How does a small protein get a grip on a surface that is partly polar and partly greasy? The site in question, on a DUF1579 domain-containing protein from Bryopsida, set the hydrogen-bonding edge of a strand beside a loop of cysteines and aromatic rings. Every structure and outcome here was computed, and none was measured at the bench.

The target was: MGCNCSKTPPPEEFRKAVGTWRGTNSEGATVTFVLFSEGSFYYARESGSTKVSYQGPINKWSGGNFDSKPCCFCSWHFELDKPVDGPDGLTMEVNGVRLNYAGIPSVIA

The starting minibinder, 71 residues long, was: NTLYIDIKRKGVLLYRFVISPNKDGTFEVVTYDGNGKEIDRKTLSRSQAKRFVAAVERKYAKNYLFSMRPQ

Co-folded model of the target and the binder:
């Protein structure tokens, strides 16, 4: 009995965080974050010809923060603030990077 | 969960690492080349598997398309 694949949906106050979010970090890399309503995520950082991506179940929420254990020895932590309406649409911070809402949950392969 | 790590460059798969838990608490780590052929297989402890994944990430996170996902 190894890792658990269970998914925990986002808490009600983070319902607007479900979706695709995109922005640029301080180093100029494109950051994509996708939150799925059933409690899974995708996170990618892309610069030039380099791309690093991670995805997995969300096992536990604490407010807007969540942990994901895609395997028994892997643990990822994400911190979300609540989405904020602005003149250019919704924005949300993910691990300190301000992202813009870009649509329904979707991961382009 | 079985963990899949893909290493690609210019759209071409170079390696796939598949890390699966065994019932005894160890991990089976299988390496495939870009054609899907198994080129290595080893059984690692939990700590060895964690270090293996960290080393792969460190080696390929720059200059490659690196993805890590559960089954």

Binder residues Y64, F66 and M68 paired their backbones with the target strand running from K51 to Q55, while binder I19, F27, A49, K50 and V53 surrounded target F73. A script chose the mutations, and each step began from the current lead, the best design up to that point.

The first step combined N1V, M68K and P70H. Binder N1 had hydrogen-bonded to the backbone of target P70, M68 had rested on target Y54 and W76, and the binder's own P70 had touched target G56 and P70. The model said the trio greatly weakened the interface, and it was dropped. The binder could no longer be placed reliably. A charge against the aromatic rings may have been costly, but no mutation was isolated.

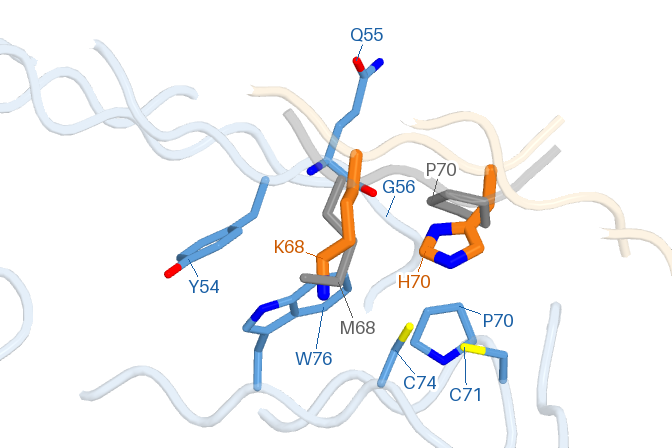
P70H and M68K near target Y54, G56, P70 and W76, with old side chains gray, new ones orange and target residues blue. Dashes in these pictures mark polar contacts in a single prediction; some don't hold up in repeat predictions, and the text doesn't count them.

Next came N63R, M68A and P70S, revisiting two of those positions and changing an asparagine whose backbone bonded to target T50. This binder was expected to bind about as avidly as the current lead, which stayed. A68 still reached target Y54 and W76, and S70 added a backbone bond to target Q55, but binder positions 1 and 63 lost their hydrogen bonds. Gains and losses perhaps cancelled.

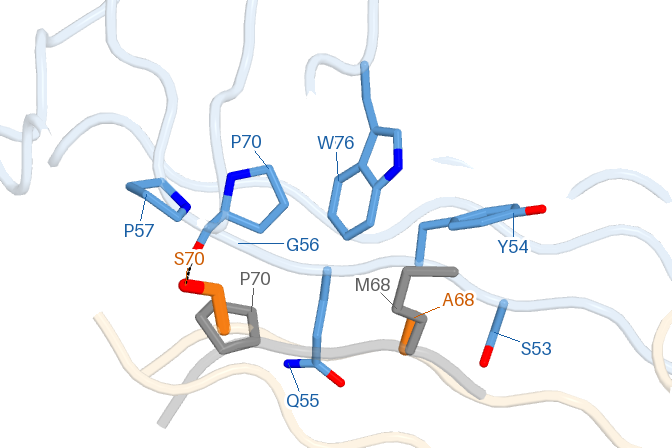
M68A and P70S beside target Y54, Q55, P70 and W76.

The third step brought R46Q, L65I and F66M. Binder R46 had bonded to the backbone of target C72, close to target K69; L65 had touched target K51, and F66 target V52 and Y54. The set was predicted to be beneficial for binding and became the current lead. Q46 lay against target F73, I65 kept target K51, and M66 held target V52 but not Y54. Relief of repulsion between two positive charges was one possible contribution.

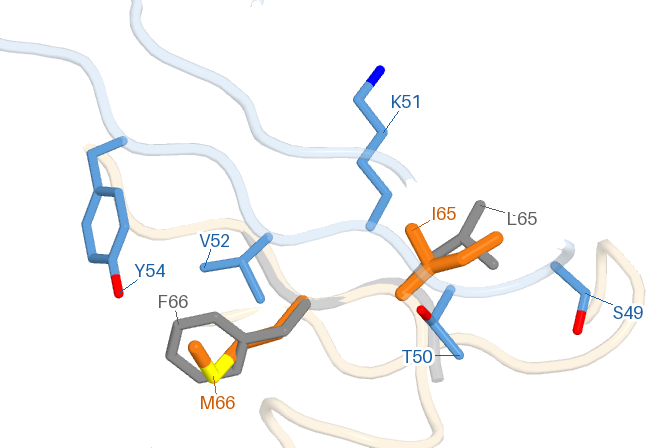
F66M and L65I beside target K51, V52 and Y54.

Then came I65E, M66F and P70A, at residues touching target K51, target V52, and target G56 and P70, respectively. The model said they strengthened the interface, and all were carried forward. E65 put a negative charge by target K51, and the restored F66 regained target Y54. A70 formed a backbone bond with target Q55. Proline lacks an amide hydrogen to donate, so replacing it plausibly helped by extending the strand pairing.

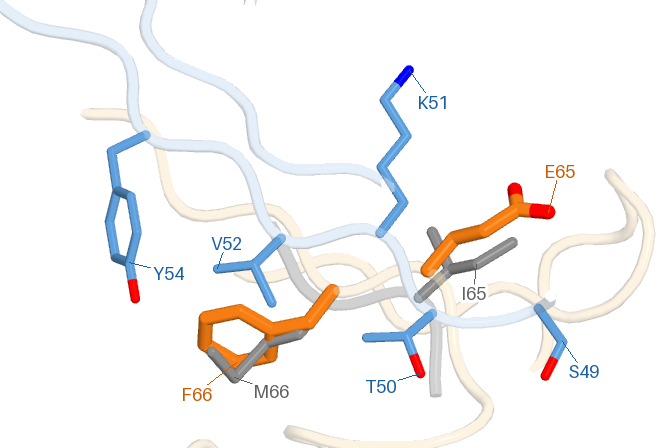
M66F and I65E with target K51, V52 and Y54.

The fifth step tried V53L, S67Y and M68N. Binder V53 had leaned on target F73, S67 had grazed target S53, and M68 had covered target Y54 and W76. This binder was expected to bind far less avidly than the current lead and was discarded. No dependable placement emerged, so crowding by the larger residues and a polar amide on the aromatic patch remained guesses.

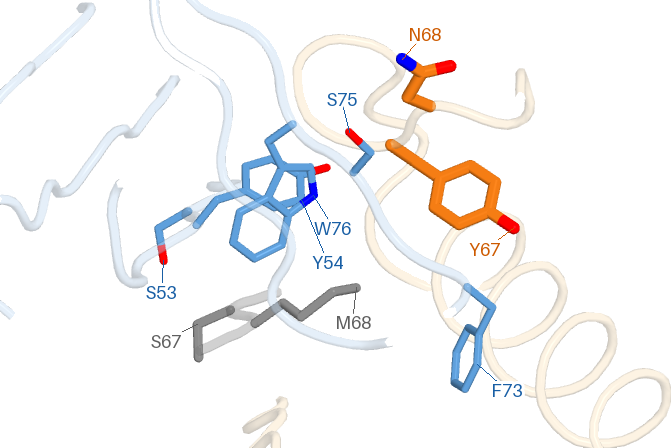
M68N and S67Y, laid onto the earlier design's pose, near target S53, Y54 and W76.

T2P and Q46E followed. Binder T2 had no lasting contact with the target, and Q46 had touched target F73. The pair was judged likely to benefit binding and entered the current lead. P2 made no lasting contact either, while E46 settled against target C72 and binder L3 picked up target F73 and C74. Proline may have stiffened the binder's amino terminus, or glutamate may have suited nearby target K69, though no salt bridge appeared.

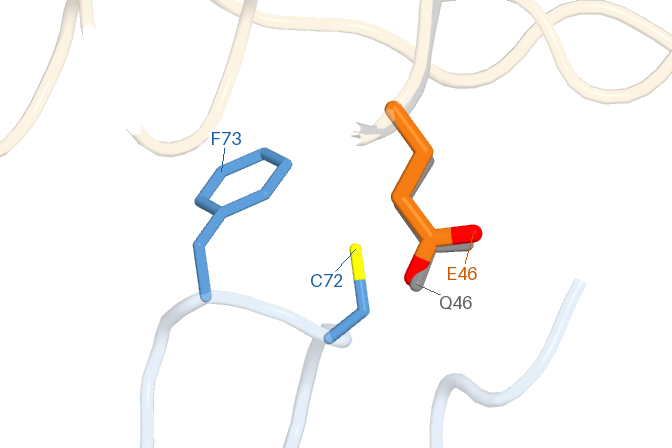
Q46E beside target C72 and F73.

The seventh step made V53A, K62D and A70L. Binder V53 had met target F73, K62 had skimmed target T50, and A70 had nestled against target P70 and W76. The model said the set weakened the interface, so it was left behind. L70 kept its backbone bond but traded target W76 for P57, and A53 still touched target F73. Leucine may have been too bulky for its corner, or alanine too small to cover the ring well.

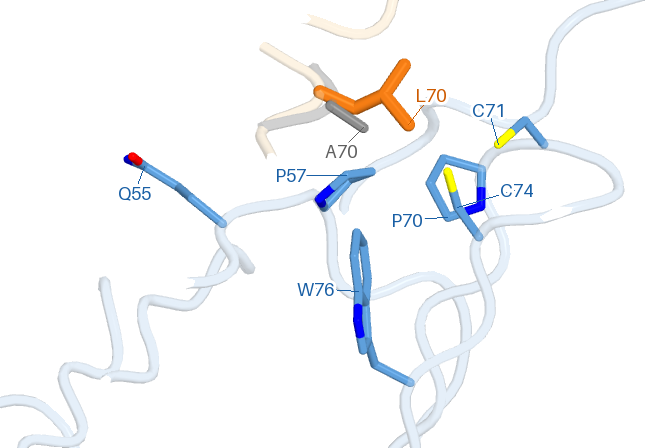
A70L among target Q55, P57, P70 and W76.

Then E57F and K62Q replaced a glutamate that lay against target Y54 and hydrogen-bonded to it, and a lysine at the fringe of target T50. This binder was predicted to bind about as avidly as the current lead and was not adopted. F57 only brushed target V52 and Y54, and Q62 remained peripheral. The hydrogen bond to the tyrosine was apparently dispensable in this setting.

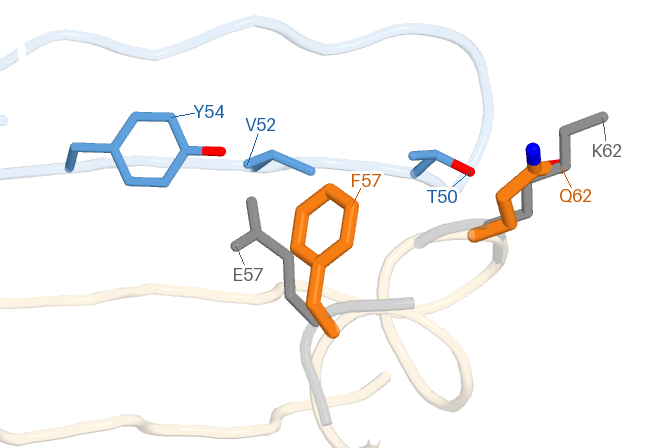
E57F and K62Q near target T50, V52 and Y54.

The ninth step joined L3F, N63D and R69Y. Binder L3 had touched target F73 and C74, N63 had bonded to target S49 and T50, and R69 had lain along target Q55. The combination was predicted to be detrimental to binding and was set aside. F3 spread over target P70, C71, C74 and W76, and Y69 kept target Q55, but D63 lost its bonds and binder E46 left target C72. The broader packing seemingly failed to repay those losses.

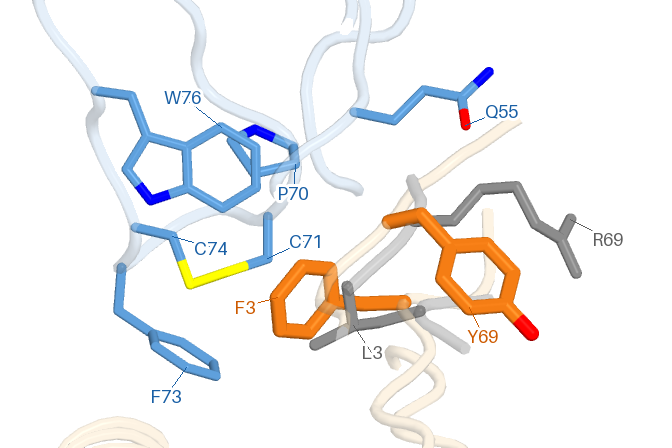
L3F and R69Y with target Q55, P70, C71, C74 and W76.

Next were I19F, K62L and S67D. Binder I19 had flanked target F73, while K62 and S67 had scarcely reached target T50 and S53. The model said the interface stayed about as strong, and the current lead stood. D67 hydrogen-bonded to target S53 and Q55, F19 hardly met target F73, and L62 stayed marginal. A polar gain may have offset a hydrophobic loss.

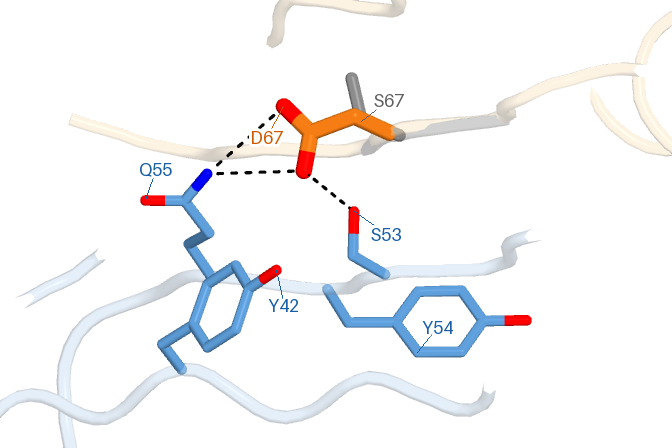
S67D beside target Y42, S53, Y54 and Q55.

The eleventh step paired Y64R with S67I. Binder Y64 had bonded backbone to backbone with target K51, and S67 had grazed target S53. This binder was expected to bind far less avidly than the current lead and was rejected. Both contacts survived, yet the binder shifted on the target. The local contacts did not explain so large a loss.

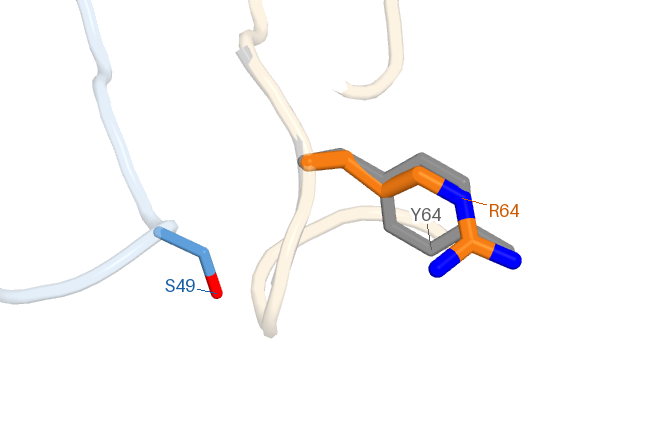
Y64R near target S49.

Then came I19S, E57W and F66W. Binder I19 had touched target F73, E57 had bonded to target Y54, and F66 had paired with the backbone of target K51 and S53. The set was predicted to be strongly detrimental to binding and was not kept. Both tryptophans reached target V52, but S19 nearly lost target F73, and binder N63 let go of target S49 and T50. A more polar pocket and the added bulk could each have contributed.

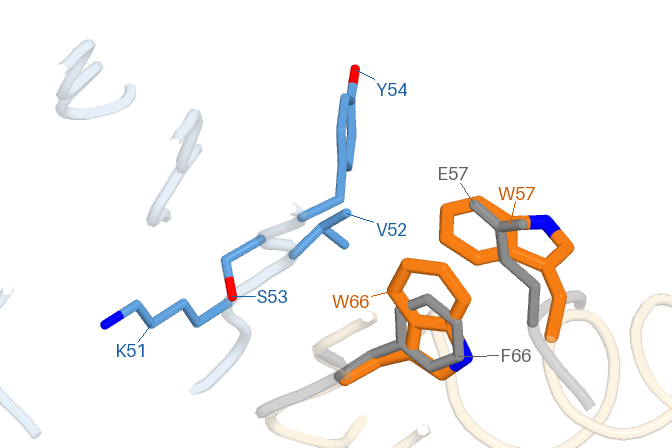
F66W and E57W along target K51, V52, S53 and Y54.

The thirteenth step introduced E46K, S47K and N63G. Binder E46 had rested on target C72, S47 had no regular partner, and N63 had bonded to target S49 and T50. The model said the interface was left about as strong, so the current lead remained. K46 touched target C72 and F73, K47 stayed free, and G63 kept the backbone bond to target T50. Tolerating this reversal argued against charge at position 46 as the sole source of the earlier gains.

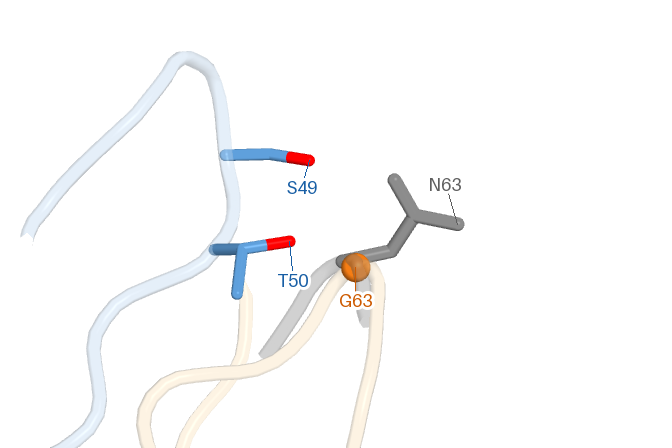
N63G beside target S49 and T50.

N1Q, S47K and A70P followed. Binder N1 had touched target C5, S47 had been unengaged, and A70 had bonded to target Q55 while touching target P70 and W76. This binder was expected to bind far less avidly than the current lead and was dropped. Q1 gained a bond to target P70, but the returning proline lost the bond to target Q55, and binder L3 moved off target F73 and C74. Shortened strand pairing was a plausible cause.

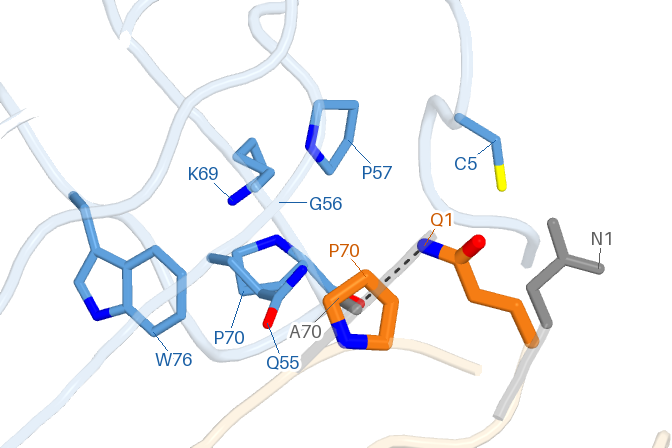
A70P and N1Q with target C5, Q55, G56, P70 and W76.

The fifteenth step made N1D and E57D, where the old residues had met target C5 and Y54, respectively. The pair was judged likely to be highly detrimental to binding and was discarded. D1 still touched target C5, while the shorter D57 lost steady contact. Since E57F had given up the same hydrogen bond without apparent cost, a stranded carboxylate or the new terminal charge may have mattered more.

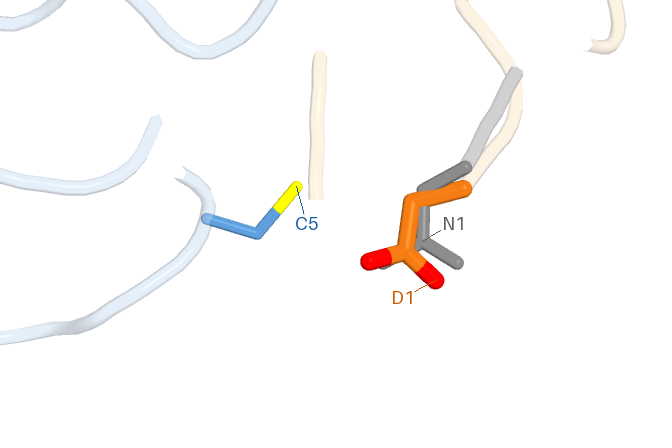
N1D beside target C5.

Then N63S and M68H altered the binder's link to target S49 and T50 and its cover over target Y54 and W76. The model said they greatly weakened the interface, and neither was retained. The binder docked differently, with S63 against target R45 and H68 lacking a stable partner. A polar residue at 68 had again accompanied a large loss, suggesting that this spot favored a nonpolar one.

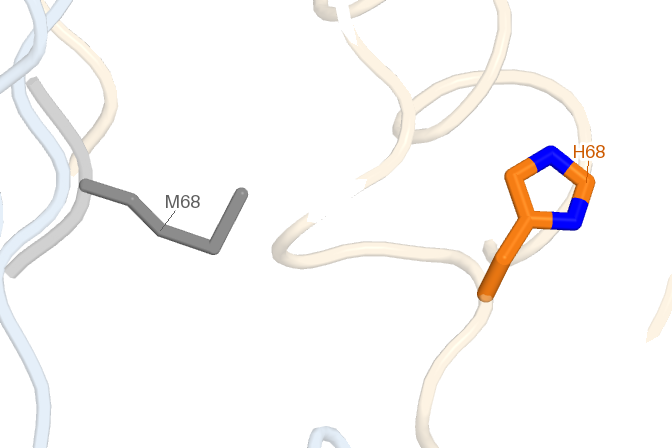
M68H, with the old binder laid onto the new pose and no target residue near enough to draw.

The best design overall was the one from the sixth step, predicted to bind far better than the start. It carried T2P, R46E, L65E and P70A, and its sequence was: NPLYIDIKRKGVLLYRFVISPNKDGTFEVVTYDGNGKEIDRKTLSESQAKRFVAAVERKYAKNYEFSMRAQ

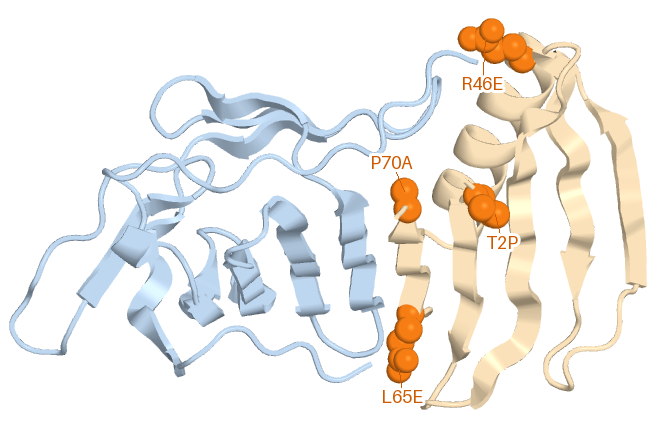
The whole final complex, with the target pale blue, the binder pale orange and side chains that differ from the start as orange spheres.

So what did this target want? The predictions favored a binder strand paired through positions 64, 66, 68 and 70 with target K51, S53 and Q55, ending in a small residue with a free amide hydrogen at 70. They favored a nonpolar side chain at binder 68, methionine or perhaps alanine, over target Y54 and W76, and a largely hydrophobic pocket for target F73, built from binder L3, I19, F27, A49, K50 and V53. Binder E57, N63 and E65 suited the polar rim, while position 46 accepted either charge.

The predictions disfavored proline at binder 70 and polar or charged residues at 68, and they counseled caution with serine at 19, aspartate at 57, arginine at 64 and bulky residues at 67. Because every step changed several residues together, each of these preferences remained an inference.